Q: The target is a bacterial excinuclease ABC C subunit domain protein: MYYTYVLESLASGRHYFGHTQNLEERLTRHNSGKVRSTKAFRPWRLIYYEEFATRSEAFQREQFFKTIEGRQWLKGRGIL

The starting binder is a nanobody: QVQLVETGGGLVQPGGSLRLSCTASGFTVSIASMNWVRQAPGKGLEWLSLISSDGSEISYADSVKGRFTISRDNAKNTLYLQMNSLQPDDTAVYFCARLFSIRPRRSSRAESHWGQGTQVTVSS

Structure prediction before any mutation:
């Protein structure tokens, strides 16, 4: 299983979008400082995820969330 | 149902030590990464440390590395933070937190769980 996920920085309110096969492992990497783009804004919490059968589906959903339309979709559901 | 309760805060002189405890109920601490986070007066949240669910990864913020030690006792369902060489800048409310909790669903809002915090004051 693959996951598209949304993180929120508790330090800054910034959001991060990604995909992974293992949500816990990936959040641990973000919070332990192993991801350069997120290290400065730790701690991060997971606020939303979607499950997919394939990596390609999860990647495409991540790309959608990074668009203006995707962010509006997330806001419309009260996620952002 | 899920509850985290921090204890062990108090007033300590510079250079002193304290051990914080965080007891969980409603889940077993070893199933999730557990974190310590603090908030100094008038400041934002600062991540301090984590221990991964299987215990294979332990990590610290640079500001506390070498002085603070995270550990857990699975039999007591309790997380610890040993704080040594405390300085006035360590004054804060300290929280334990589970920053990742999901339900068995194809999509969901995720939850985080926090204790109410324990005050640590370092002052002469």
């Amino acid at each position: 299983m693959y996951y598209t996920y949304v993180l929120e920085s508790l330090a800054s309110g910034r959001h991060y979008f990604g995909h992974t096969q293992n949500l816990e492992e990936r959040l641990t990497r973000h919070n332990s400082g192993k991801v350069r783009s997120t290290k400065a804004f730790r701690p991060w919490r997971l606020i939303y995820y979607e499950e997919f059968a394939t990596r390609s589906e999860a990647f495409q959903r991540e790309q959608f969330f990074k668009t203006i339309e995707g962010r509006q979709w997330l806001k419309g559901r009260g996620i952002l | 149902q899920v509850q985290l309760v921090e204890t062990g805060g108090g007033l300590v002189q510079p250079g002193g030590s304290l051990r914080l405890s965080c007891t969980a109920s409603g889940f077993t601490v070893s199933i999730a990464s557990m974190n310590w986070v603090r908030q100094a007066p008038g400041k934002g949240l600062e991540w301090l440390s984590l221990i991964s669910s299987d215990g294979s990864e332990i990590s610290y913020a640079d500001s506390v590395k070498g002085r603070f030690t995270i550990s857990r006792d699975n039999a007591k369902n309790t997380l610890y933070l040993q704080m040594n060489s405390l300085q006035p800048d360590d004054t804060a409310v300290y929280f334990c937190a589970r920053l990742f909790s999901i339900r068995p669903r194809r999509s969901s809002r995720a939850e985080s769980h926090w204790g109410q915090g324990t005050q640590v004051t370092v002052s002469s």

How does it sit on the target?

A: Its CDR1 and CDR2 loops meet the target helix bearing E24, T28 and S32, while CDR3 runs along the target strand from R45 to E50. Framework residues cover the target's L10 and P43. Numbering is sequential along each chain and follows no antibody scheme. All structures and binding effects here are computed predictions, not experimental measurements.

Q: What does the binder mutation S33R do?

A: S33, in CDR1, hydrogen-bonds to the target's E24 and T28. With arginine, predicted affinity falls sharply, and the candidate cannot be placed reliably on the target. The long side chain probably has no room against the helix. The starting design remains the incumbent, the best so far and the basis for the next comparison.

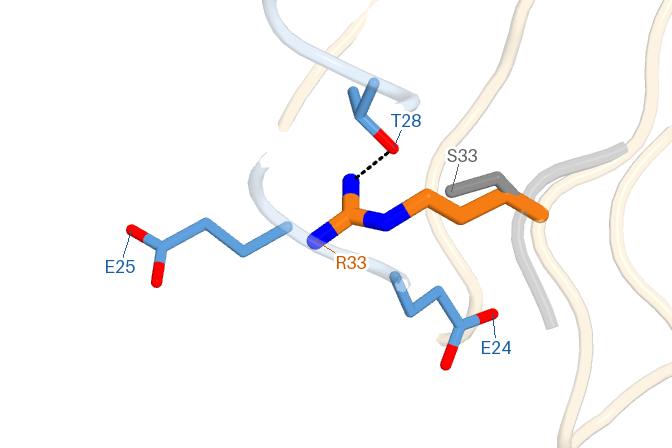
S33R near target E24, E25 and T28, with the old side chain gray, the new one orange and target residues blue. Throughout, dashed lines are the polar contacts of just the one model drawn; the text follows the consensus of the predictions, so the two can differ.

Q: And S108R, in CDR3?

A: S108 rests against target Y49, and their backbones share a hydrogen bond. The modelled interaction gets stronger, making this candidate the incumbent. R108 keeps the backbone bond, lies against target Y48 and E50, and forms a salt bridge with E50. Its reach and charge seem to outweigh the contacts that binder I102, R103 and R106 lose.

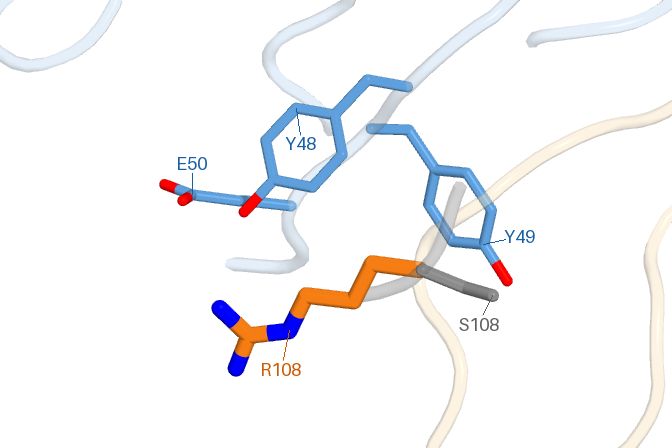
S108R with target Y48, Y49 and E50.

Q: How does S33T fare?

A: The serine bonds to target E24 and T28. Predicted affinity rises greatly with threonine, which is carried forward. T33 preserves the hydrogen bonds and also nestles against target T28, so its extra methyl group likely fills a small gap.

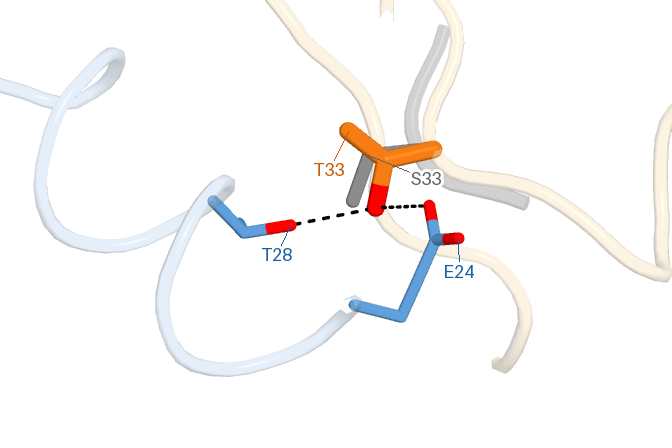
S33T beside target E24 and T28.

Q: What about R109L?

A: R109 hydrogen-bonds to the backbone of target R77 and leans on I79. The modelled interaction gets weaker, so arginine stays. Leucine only grazes target I47, Y48 and I79, and its side chain cannot donate a hydrogen bond, which may explain the loss.

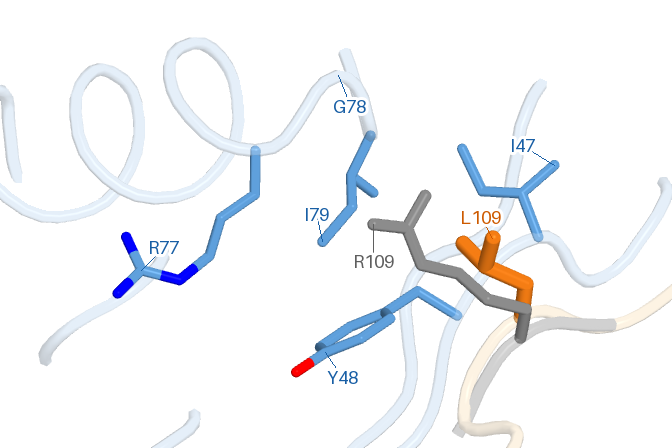
R109L among target I47, Y48, R77 and I79.

Q: What happens with F100K?

A: F100 lies against the target's L23, E24, L27 and L46. Predicted affinity falls steeply, and no dependable binding arrangement emerges. Lysine presumably puts a charge on a mostly hydrophobic patch that suits an aromatic ring.

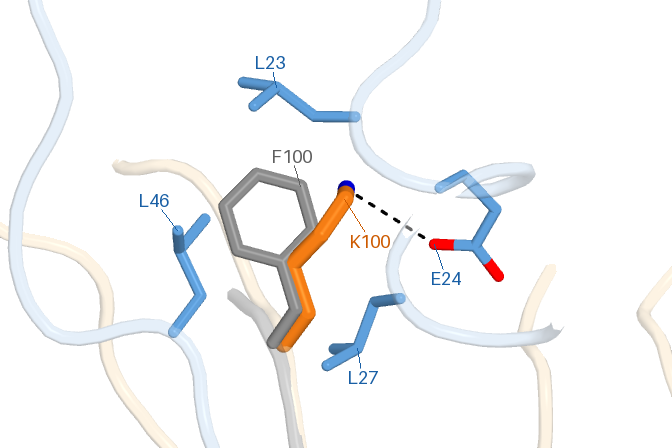
F100K with target L23, E24, L27 and L46.

Q: And R103S?

A: In the incumbent, R103 has no lasting contact with the target. Predicted affinity rises, and this candidate takes over. Serine makes no lasting contact either, so the contacts do not explain the gain.

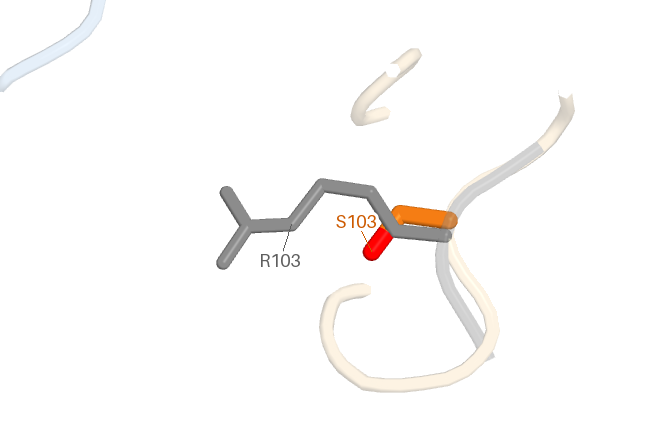
R103S, with no target residue close enough to draw.

Q: What does I102W do?

A: I102 only brushes target Y49. Predicted affinity is about unchanged, and the incumbent keeps isoleucine. Tryptophan reaches target Y3, L23 and Y49, while binder R109 loses touch with target Y48. The gains and losses may cancel.

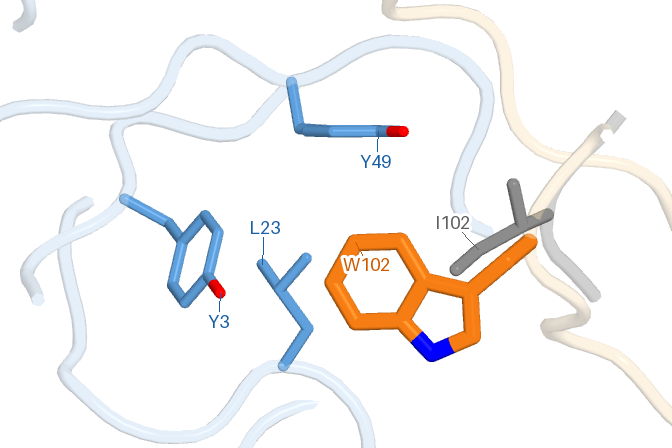
I102W near target Y3, L23 and Y49.

Q: How about R108G?

A: R108 contacts target Y48, bonds to the Y49 backbone and forms the salt bridge with E50. The modelled interaction gets much weaker. Glycine retains only the backbone bond, and new contacts elsewhere in CDR3 do not compensate. Since serine also trails arginine here, the long, charged side chain is probably what helps.

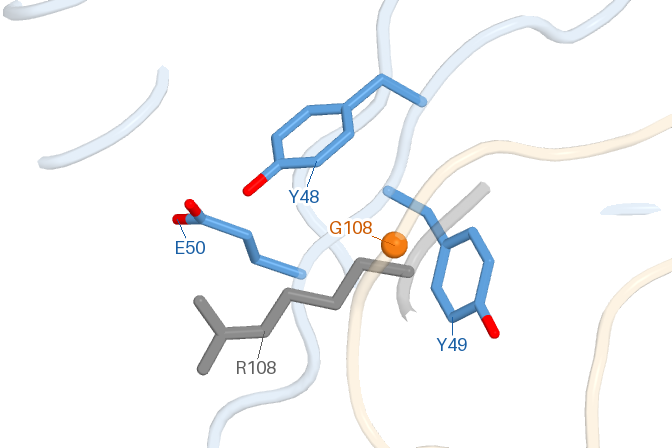
R108G alongside target Y48, Y49 and E50.

Q: What comes of A110W?

A: A110 sits against target L46 and I47, pairing its backbone with that of I47. There is a large fall in predicted affinity, and the binder's placement becomes uncertain. With the backbones so close, there is likely too little space for tryptophan.

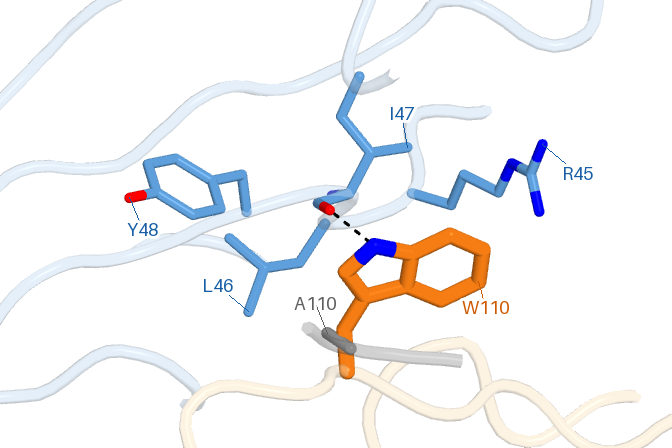
A110W with target R45, L46, I47 and Y48.

Q: And S112K?

A: S112 touches target R45. With lysine, the modelled interaction gets far weaker. K112 still touches that arginine but brings a positive charge close to it, so repulsion is a plausible cause. Binder A110 also loses its backbone bond to target I47.

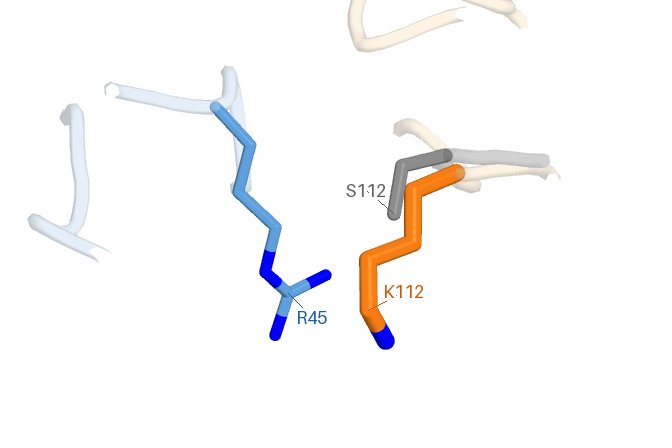
S112K next to target R45.

Q: Back in CDR1, what does T33N do?

A: T33 hydrogen-bonds to target E24 and T28 and fits against T28. Predicted affinity falls heavily. Asparagine keeps the backbone bond to E24 and the bond to T28, but its side chain merely touches E24. Binder L50 and L99 lose contacts too, suggesting that the larger group shifts the fit.

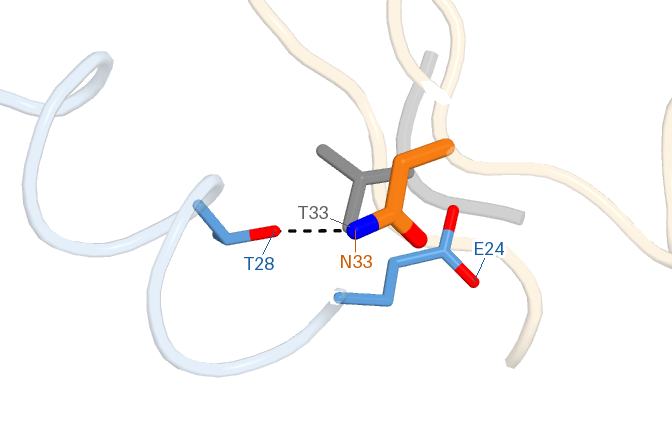
T33N with target E24 and T28.

Q: How does L99V compare with the incumbent?

A: L99 rests on target R45 and makes a backbone hydrogen bond with L46. The modelled interaction gets much weaker. Valine touches target L27 instead, and binder A110 comes away from target I47. A shorter side chain that branches next to the backbone may disturb the pairing with the strand.

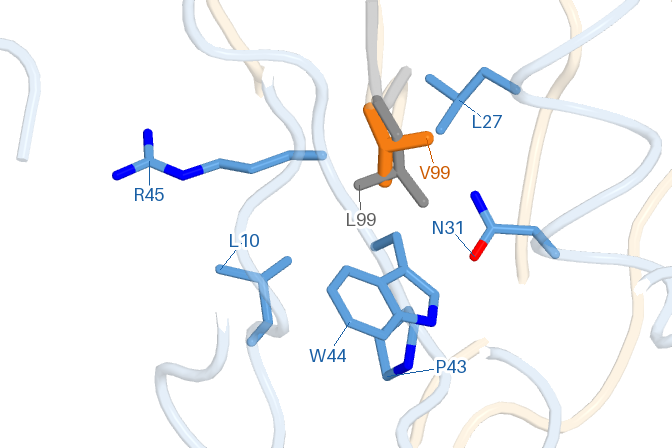
L99V amid target L10, L27, P43 and R45.

Q: What about T33Q?

A: Threonine engages target E24 through backbone and side chain, and also holds T28. Predicted affinity falls a long way. Glutamine keeps only a hydrogen bond to T28, probably because it is too long for the site. Binder S53 picks up a bond to target E24, but that does not rescue the candidate.

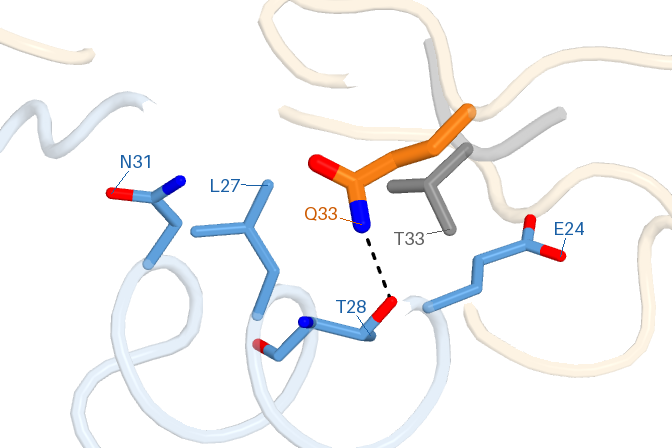
T33Q near target E24, L27, T28 and N31.

Q: And T33H?

A: The same threonine contacts with target E24 and T28 are involved. Histidine makes the modelled interaction far weaker. It touches both residues and bonds to T28, but its only bond to E24 is through the backbone. Binder L50, S59 and L99 lose contacts, as though the ring displaces the surrounding interface.

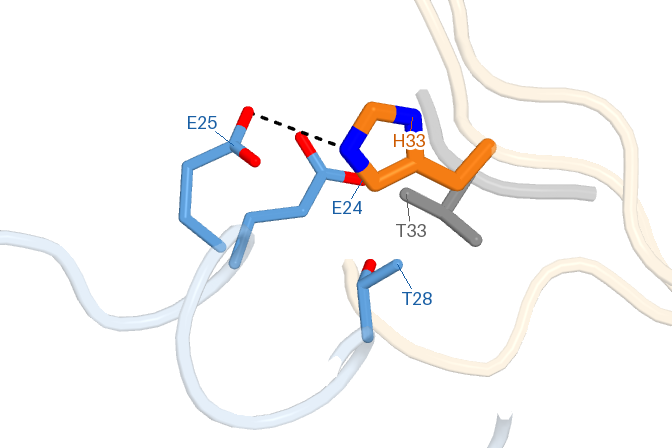
T33H beside target E24, E25 and T28.

Q: What if T33S restores the starting residue?

A: T33 combines its hydrogen bonds with a close fit against target T28. On reverting, predicted affinity falls sharply. Serine keeps the bonds to target E24 and T28 but loses that fit, which supports the inference that the methyl group matters.

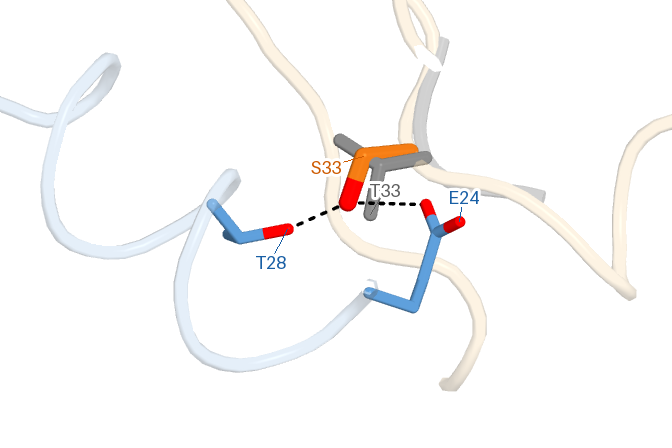
T33S with target E24 and T28.

Q: In CDR2, what does S59D do?

A: S59 lies against target S32. The modelled interaction gets much weaker. Aspartate touches the same residue, so the contacts offer no explanation, though partly burying a charge could be costly.

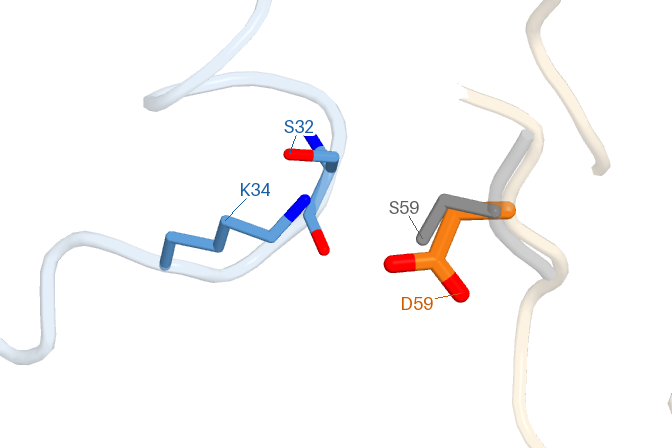
S59D near target S32 and K34.

Q: And L99I?

A: The leucine contacts target R45 and bonds to the L46 backbone. Predicted affinity falls greatly. Isoleucine still touches R45 but loses the backbone bond. Like valine, it branches next to the backbone, so shape seems to matter here beyond hydrophobicity.

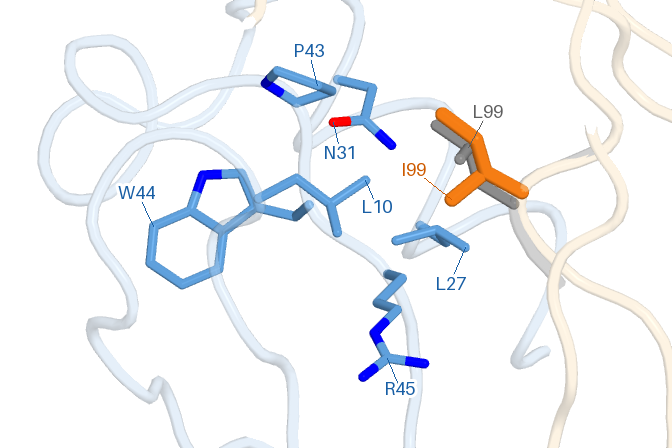
L99I amid target L10, L27, P43 and R45.

Q: Which candidate is best overall?

A: It is the incumbent carrying S33T, R103S and S108R: QVQLVETGGGLVQPGGSLRLSCTASGFTVSIATMNWVRQAPGKGLEWLSLISSDGSEISYADSVKGRFTISRDNAKNTLYLQMNSLQPDDTAVYFCARLFSISPRRSRRAESHWGQGTQVTVSS

Its predicted affinity is far above that of the start, and its interface is modelled with confidence.

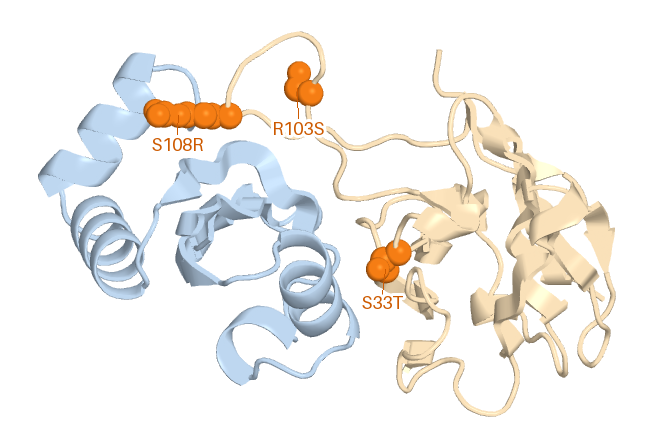
The whole final complex, with the target pale blue, the binder pale orange and the side chains changed from the start as orange spheres.

Q: What does this target want from a binder?

A: Against the target helix, the predictions favor threonine at binder position 33, with a hydroxyl for target E24 and T28 and a methyl that appears to complete the fit. Serine and every larger residue tried do much worse. Binder F100 suits the neighboring leucine-rich patch, where lysine is strongly disfavored.

Along the target strand, they favor backbone pairing through binder L99, R108 and A110. That means leucine over valine or isoleucine at 99, a long positive side chain at 108 to reach target E50, and a small one at 110. Arginine at 109 adds a bond to the backbone of target R77. Serine is preferred to arginine at binder position 103 for no evident reason, and extra bulk at 102 brings no net gain.

Binder V37, L45, W47, L50 and W114 supply further contact, and E57 forms a salt bridge with target K34, though no candidate tests these positions. The predictions argue against crowding binder positions 33 and 110, placing aspartate at 59, or putting a positive charge at 112 beside the target's R45.